Mutating a minibinder against sensory rhodopsin transducer

The target is a bacterial sensory rhodopsin transducer, possibly a single domain of it.

Target sequence: MSDAIGCARWAIAAGHAPARSRGVEPAFTSHDRLCLLNAGAVLANVRVRVLYAAGAEVGPYRLSVAPRRMRHVRVNDLIFPEAIRLDEAYGLIVRSDQPVVVQFSRQDTRALMNAGMMTTAWPGID

Starting minibinder, 86 residues: DEEKKLLKAAKEALKMLKDIKKKIRAGKSKKIIDKALDELKDHFKKDMGYPNNFRKLQSQFPSAEAFVNMLIRSVKNLIEDLELRQ

Co-folded model of the target and the binder:
Amino acid sequence: MSDAIGCARWAIAAGHAPARSRGVEPAFTSHDRLCLLNAGAVLANVRVRVLYAAGAEVGPYRLSVAPRRMRHVRVNDLIFPEAIRLDEAYGLIVRSDQPVVVQFSRQDTRALMNAGMMTTAWPGID
Amino acid sequence: DEEKKLLKAAKEALKMLKDIKKKIRAGKSKKIIDKALDELKDHFKKDMGYPNNFRKLQSQFPSAEAFVNMLIRSVKNLIEDLELRQ
């Protein structure tokens, strides 16, 4: 296991899921996207929790990632067990029973021009 | 066993959602769409264990199609997770 790619824990501090979009449904609507990569040989059981500035956190949301596969999941689409709050800033805590690589992206279609960004999540090495 | 029941219920929900989307795209009346959404709501509650207020969730969306598109993606994510765990 000394050559694992990724970490078992990650954080993203920069979430915001707008309630409204200008783009054509579904491909061009505003969303935050969680990107997971399992470079290992064992199924990764990933759990995601959503933390807000105030009030109760939401989750866990379960996301399995097959060996040698990836998943992209819109954070806006997390409703099992409870929908995330829209138009509120949030952070994500990502825990996995196997090392994974986590990235985060946003597409914002509320303005006349689309805006996009992507970042690597912060690994919980310490 | 419980996860197999949930997987079966989620696959049925996806089928219902795809049918609702077809009705929306075909221009069916609001009454027809609302009835189909009520049936889906009952399925979520009874067979998928969704305790939260379905109508409050629906109210966050500007159209029936936007709501249905989100539900399709959400249910597909659930199905993928459950299938990987079989």

The site spans target strands carrying Arg62, Ser64 and Arg71, a helical Asp77, and a loop bearing the hydrophobic Ile79 and Phe80. The binder meets it mainly through helix 4. All structures and effects here come from computation, not experiment. Each mutant is compared with the parent sequence, the best design so far. Mutated positions belong to the binder, and their contact partners to the target.

1. Ala66Val, Leu71Glu, Asn77Lys and Leu78Tyr alter helix 4, where the original residues touch target Glu25, Ile79 (faintly), Arg71 and Val73, and Phe80, respectively. The mutant scores far below the parent sequence. No reliable pose emerges, so the cause is uncertain, though a new charge and a bulky ring may disturb packing against the hydrophobic loop.

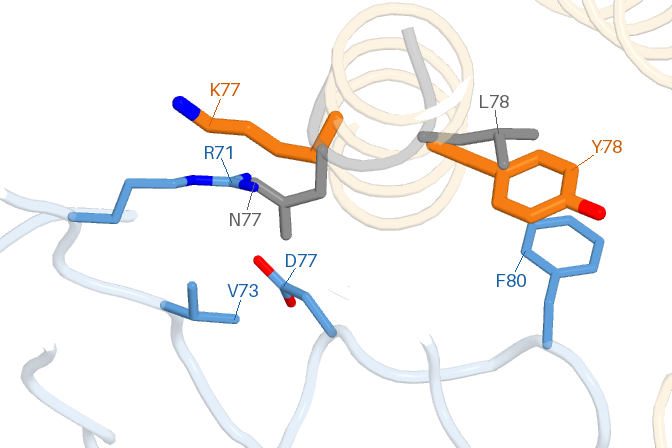
Asn77Lys and Leu78Tyr, with old side chains gray and new ones orange, beside target Arg71, Val73 and Phe80 in blue. In every panel, a dashed line is a polar contact in that particular model; a bond that most other predictions lack is treated as absent in the text.

2. Phe44Gln changes a helix 2 contact with target Phe80, while Glu80Phe, Asp81Phe and Leu84Phe replace helix 4 residues that meet target Arg71, Ser64 and Leu43, respectively. The calculation strongly disfavors this set. It cannot place the binder confidently; three neighboring rings may crowd the largely polar strands.

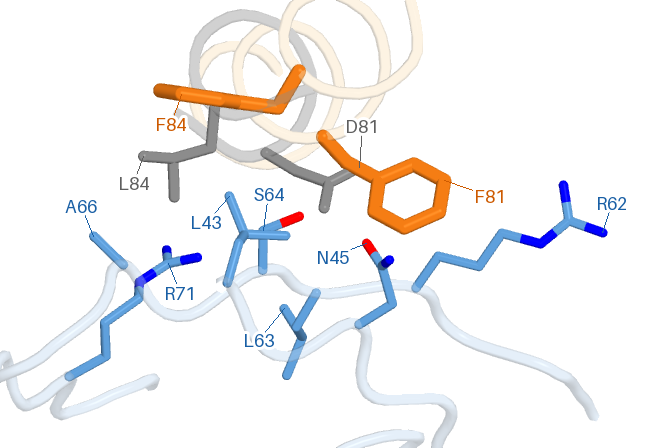
Asp81Phe and Leu84Phe near target Leu43, Arg62 and Ser64.

3. Arg73Glu reverses a charge paired with target Asp77, and Leu78Ala shortens a side chain resting on target Phe80. By the model, binding is much less likely. The pose is unresolved, but repulsion from Asp77 and lost hydrophobic packing are both plausible causes.

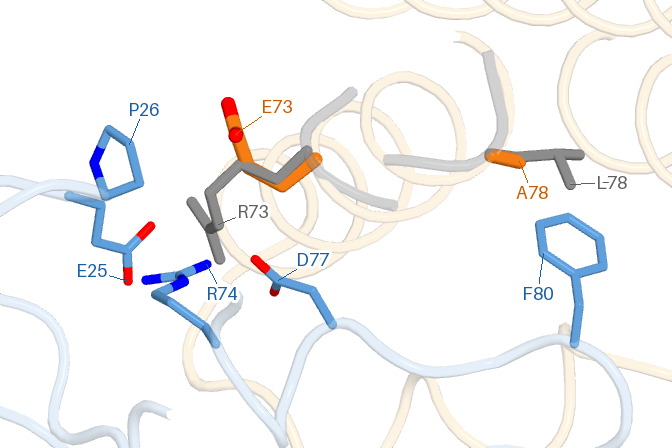
Arg73Glu and Leu78Ala with target Arg74, Asp77 and Phe80.

4. Asn69Met and Arg85Gln change helix 4 residues that respectively graze target Glu25 and lie against the like-charged target Arg62. The mutant scores about level with the parent sequence and is not kept. Met69 finds no lasting partner, while Gln85 hydrogen-bonds to target Asn45 and Ser64. Simply removing the repulsion appears insufficient here.

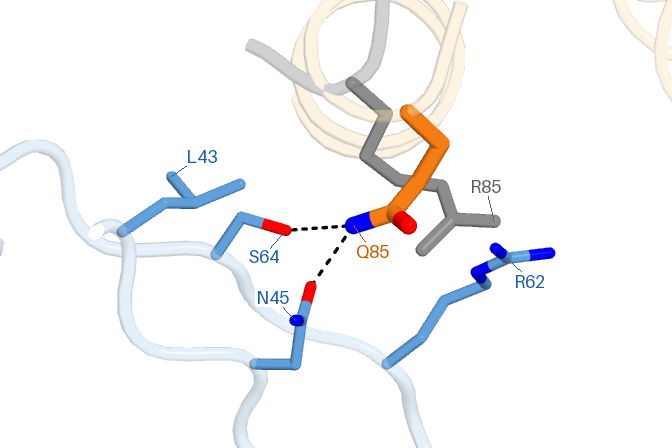
Arg85Gln beside target Asn45, Arg62 and Ser64.

5. Phe44Leu and Met48Phe alter helix 2 where it covers target Phe80; Met70Phe and Glu80Gln alter helix 4 contacts with target Asp77 and Arg71. This mutant underperforms in silico. Packing persists and Phe70 also reaches target Ile79, but Gln80 cannot form the salt bridge. That loss or a poorer fit around Phe80 may contribute.

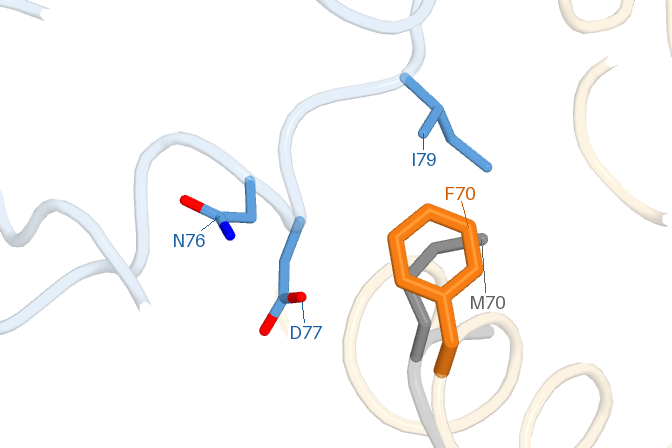
Met70Phe with target Asn76, Asp77 and Ile79.

6. Gln60Leu, in helix 3 against target Leu86, joins Asn69Tyr, Met70Lys and Asp81Tyr, at positions facing target Glu25, Asp77 and Ser64. A weaker binder is expected. Lys70 gains a salt bridge to Asp77, but Tyr81 lies on the strand without the aspartate's hydrogen bonds to Ser64, which may outweigh the gain.

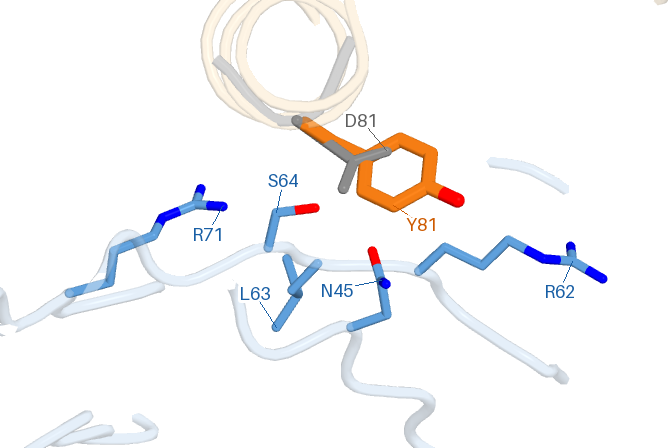
Asp81Tyr beside target Arg62, Leu63 and Ser64.

7. Tyr50Ala trims a loop residue lying on target Ile79, alongside Gln60His at target Leu86 and Asp81Met and Leu84Ser around target Ser64. The result scores below the parent sequence. Ala50 touches target Phe80 and Ser84 hydrogen-bonds to Ser64, but Met81 offers only packing. Lost polar contacts at 81 and reduced hydrophobic coverage are possible costs.

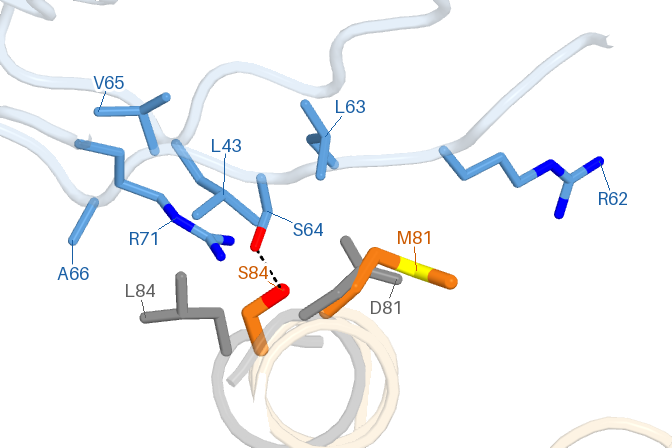
Asp81Met and Leu84Ser near target Leu43, Arg62, Leu63 and Ser64.

8. Asn77Lys and Leu78Trp enlarge residues that sit against target Val73 and Phe80. The pair underperforms badly in silico. No dependable complex is predicted; the middle of helix 4 may lack room for larger side chains, though either mutation could be responsible.

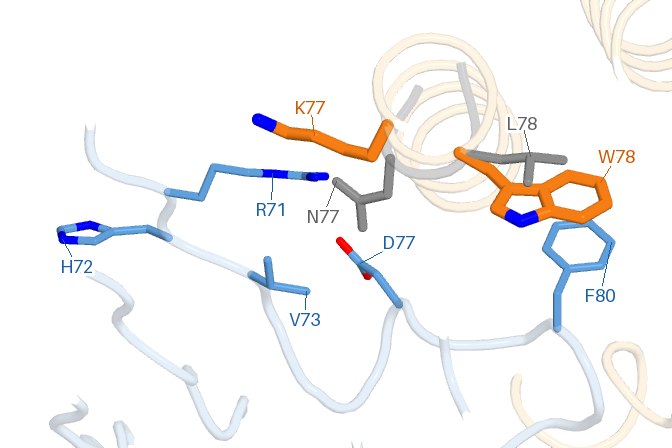
Asn77Lys and Leu78Trp with target Arg71, Val73 and Phe80.

9. Tyr50Thr and Ser74Ile change neighbors of target Ile79, the serine also bonding to the backbone of target Asp77. Asn77Glu and Glu80Tyr change partners of target Arg71. The calculation disfavors the mutant. Glu77 forms a salt bridge with Arg71, but Tyr80 has no stable contact and Ile74 packs without the hydrogen bond. Binder Met70 and Arg73 stop packing against Asp77, perhaps displaced by the added bulk.

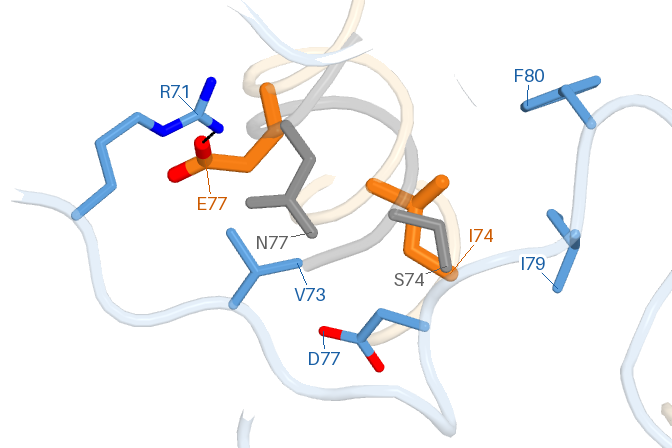
Ser74Ile and Asn77Glu near target Arg71, Asp77 and Ile79.

10. Glu3Asp shortens the helix 1 partner of target Arg62, and Asn52Lys changes a loop residue with no steady partner. Met48Ile and Met70Tyr alter contacts with target Phe80 and Asp77. The model rates binding as less likely. Lys52 pairs with target Glu82 and Tyr70 bonds to the backbone of target Asn76, while Asp3 scarcely reaches Arg62. These mixed changes do not clearly explain the decline.

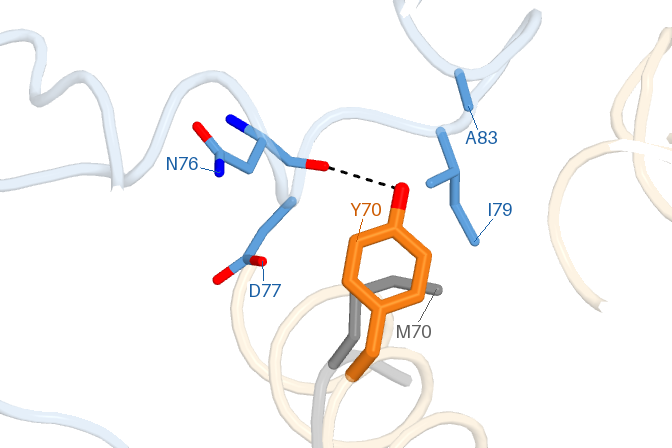
Met70Tyr beside target Asn76, Asp77 and Ile79.

11. Pro62Ile changes a loop residue without steady contacts, Leu71His one that brushes target Ile79, and Asp81Asn and Arg85Lys two that lie on target Arg62. The mutant scores below the parent sequence. Asn81 hydrogen-bonds to the target backbone and Arg71, while Lys85 makes only glancing contacts. His71 presses a polar ring against Ile79, a possible penalty.

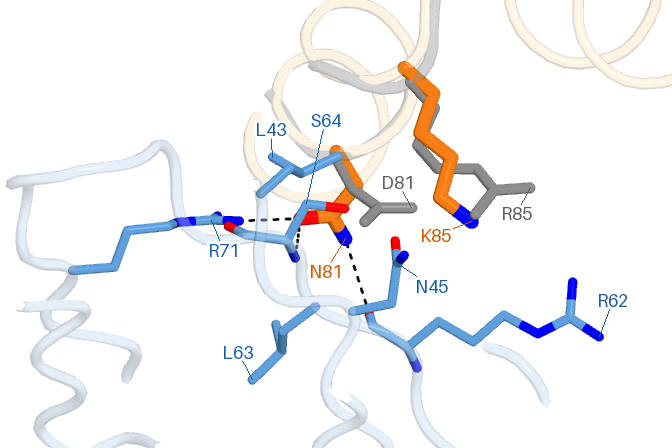
Asp81Asn and Arg85Lys with target Arg62, Ser64 and Arg71.

12. Phe44Gln and Leu78Ala replace residues covering target Phe80, together with Leu57His in helix 3 at target Ile79 and Arg73Gln at target Asp77. This is expected to be a much weaker binder. The pose shifts, and His57 reaches target Ile84 and Leu86, but Gln44 and Ala78 only skim Phe80 and Gln73 disengages. Losing both hydrophobic packing and a salt bridge probably loosens the interface.

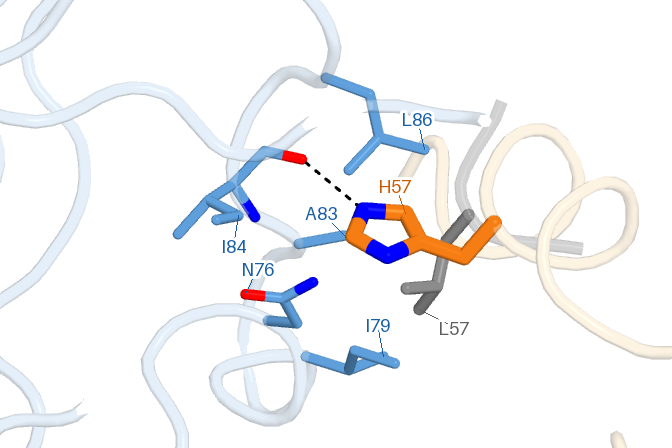
Leu57His near target Ile79, Ile84 and Leu86, with the old binder laid onto the new pose.

13. Arg73Lys and Arg85Met replace the arginines facing target Asp77 and Arg62. The mutant falls far below the parent sequence in silico. In a shifted pose, Met85 makes only faint contacts, and Lys73 loses the salt bridge while staying near the positive target Arg74. This suggests that arginine's reach and shape matter at 73, beyond its charge.

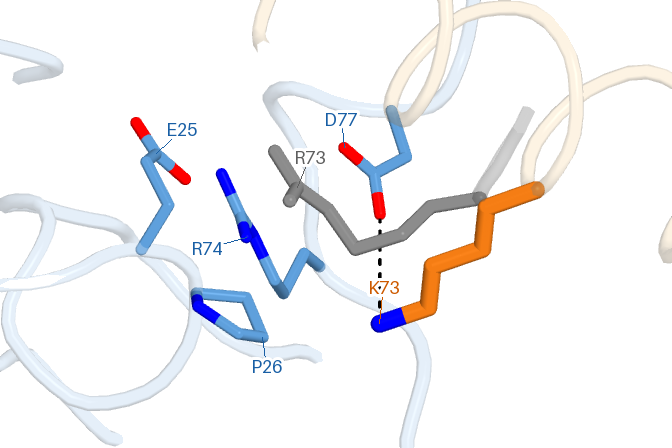
Arg73Lys with target Arg74 and Asp77.

14. Leu57Ser, Ala66Gly, Met70Ile and Asp81Pro change contacts with target Ile79, Glu25, Asp77 and Ser64, respectively. The combination is heavily disfavored by the calculation. Ser57 leaves Ile79, and Pro81 touches target Leu63 without bonding to Ser64. Glycine and proline may also destabilize helix 4.

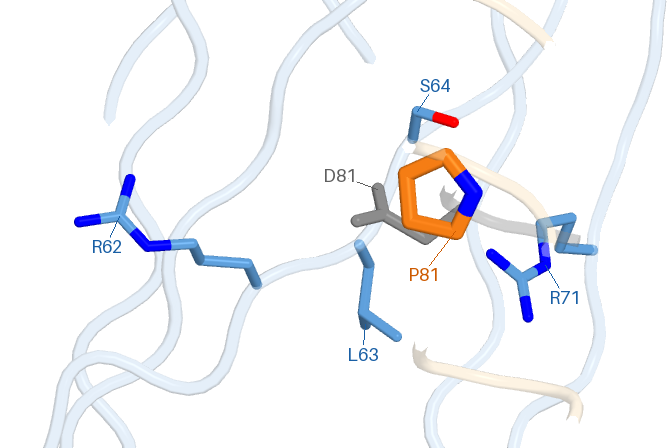
Asp81Pro beside target Arg62, Leu63 and Ser64.

15. Leu71Ala and Ser74Ala trim residues near target Ile79, Glu80Arg reverses the charge facing target Arg71, and Leu84Ala shortens a contact with target Leu43 and Ser64 through Ala66. Predicted binding is essentially unchanged, and the parent sequence stays. Ala74 still packs against the target, whereas Ala71 and Ala84 contribute little contact. Binder Asp81 picks up a salt bridge with Arg71, possibly compensating for the reversal.

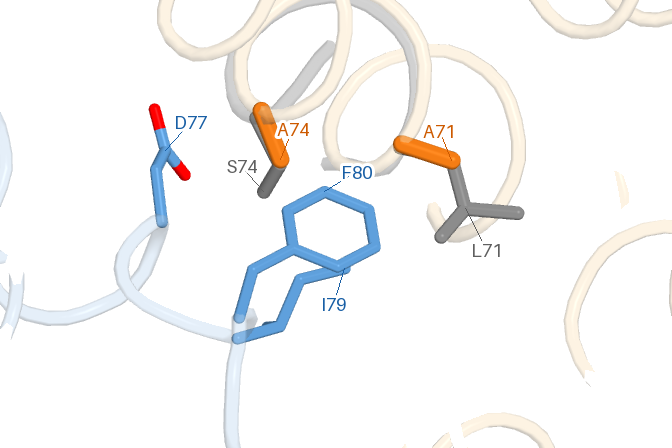
Ser74Ala and Leu71Ala near target Asp77, Ile79 and Phe80.

16. Asp81Thr changes a hydrogen-bond partner of target Ser64, and Arg85Glu reverses the charge beside target Arg62. The mutant greatly outperforms in silico and becomes the parent sequence. Thr81 hydrogen-bonds to target Arg71 and to the backbone of target Arg62 and Ser64. Glu85 forms salt bridges with target Arg47 and Arg62 and also bonds to Ser64. Turning repulsion into attraction likely helps, although the two mutations are not tested separately.

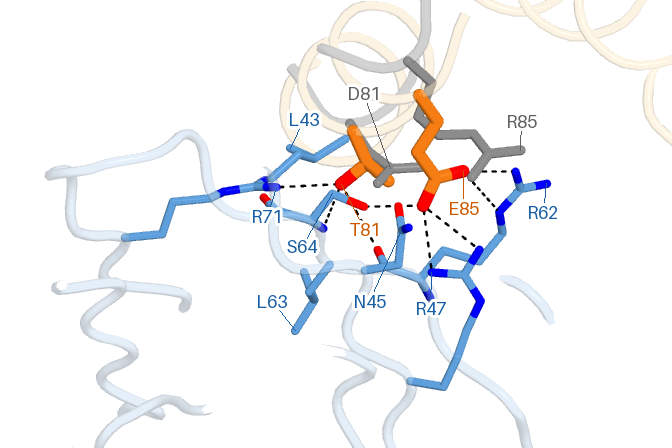
Asp81Thr and Arg85Glu with target Arg47, Arg62, Ser64 and Arg71.

17. Leu71Ala shortens a marginal neighbor of target Ile79, and Arg73His replaces the salt-bridge partner of target Asp77. Binding is less likely, by the model, than for the new parent sequence. Ala71 has no lasting contact, and His73 offers Asp77 a hydrogen bond in place of the ion pair. Since Leu71Ala is tolerated within mutant 15, the histidine is the likelier cause.

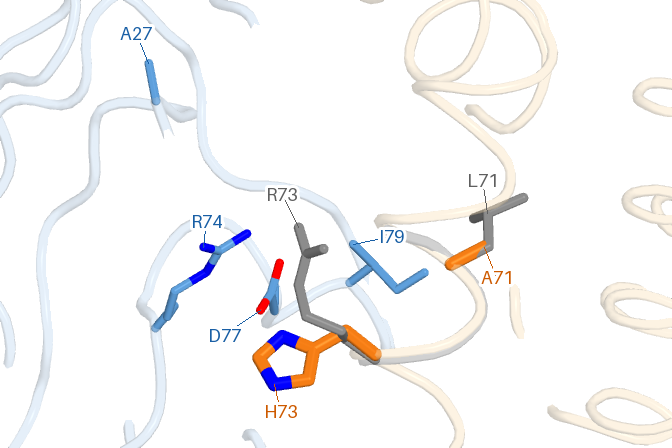
Arg73His and Leu71Ala near target Arg74, Asp77 and Ile79.

18. Glu3Asp shortens the acid paired with target Arg62, and Asn52Leu replaces a loop residue now resting on target Glu82. Pro62Arg changes an unengaged loop position, and Ala66Ser one that grazes target Glu25. The calculation favors this mutant, and all four mutations are carried forward. Leu52 packs against target Ile79 and Phe80, while binder Arg62 pairs with target Glu25 and bonds to the backbone of target Gly23. Asp3 and Ser66 preserve the earlier contacts, so the loop mutations plausibly supply the gain.

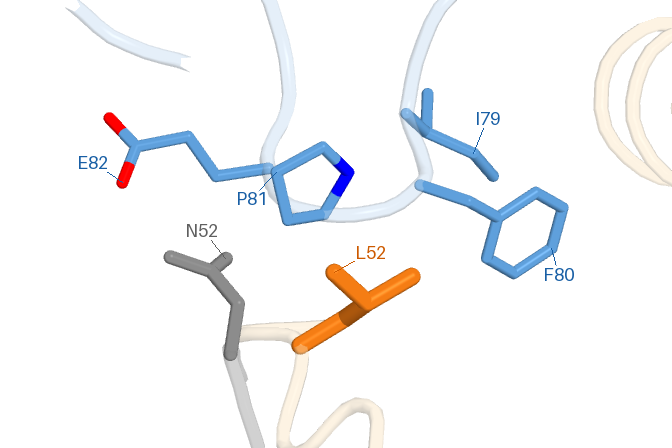
Asn52Leu beside target Ile79, Phe80 and Glu82.

19. Ser74Tyr enlarges the residue bonded to the backbone of target Asp77, and Glu80Asp shortens a partner of target Arg71. The mutant is expected to bind more weakly and is dropped. Asp80 keeps the salt bridge, but Tyr74 touches target Ile79 without the hydrogen bond, and binder Phe44 and Met48 leave target Phe80. The ring may wedge the surfaces apart.

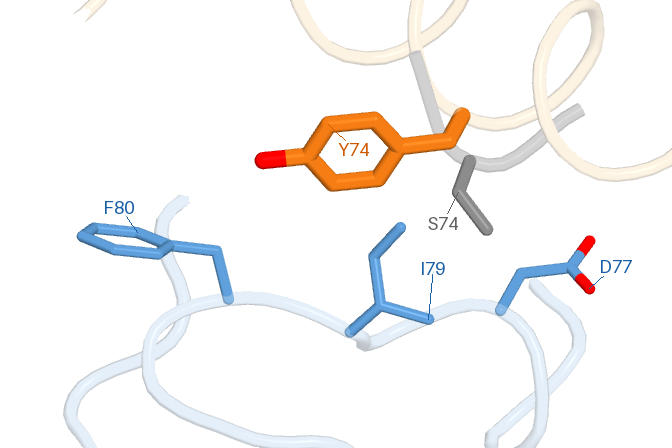
Ser74Tyr with target Asp77, Ile79 and Phe80.

The best design is mutant 18, which scores far above the start and carries Glu3Asp, Asn52Leu, Pro62Arg, Ala66Ser, Asp81Thr and Arg85Glu.

Final sequence: DEDKKLLKAAKEALKMLKDIKKKIRAGKSKKIIDKALDELKDHFKKDMGYPLNFRKLQSQFRSAESFVNMLIRSVKNLIETLELEQ

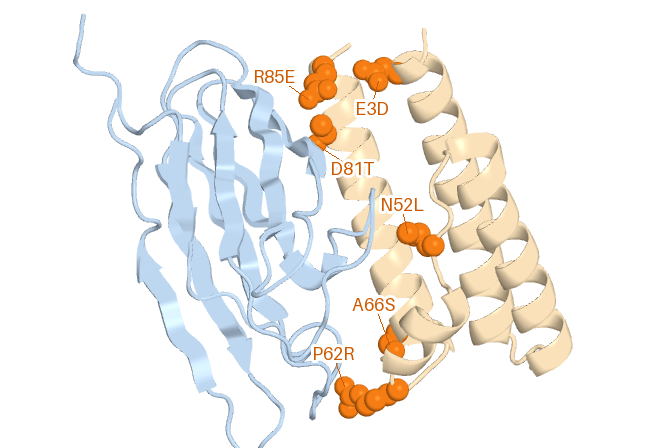
The final complex, with the target pale blue, the binder pale orange and side chains that differ from the start as orange spheres.

Because the mutations come in groups, preferences at single positions are inferences. The predictions favor a hydrophobic cover over target Ile79 and Phe80, built from binder Phe44, Met48, Tyr50, Leu52, Met70, Val75 and Leu78. Beside target Asp77, they favor arginine at binder position 73 and a small residue, serine or alanine, at 74. The largest predicted gain comes at the arginine-rich strands, from a compact hydrogen-bonding threonine at 81 together with glutamate at 85. An acid at binder position 3 and an arginine at 62 add complementary charges at the edges.

Binder positions 71, 80 and 84 appear more forgiving in some combinations. The predictions argue against replacing Leu78 or Arg73, adding bulk at 74 or 81, keeping a positive charge at 85, or putting helix-breaking residues into helix 4.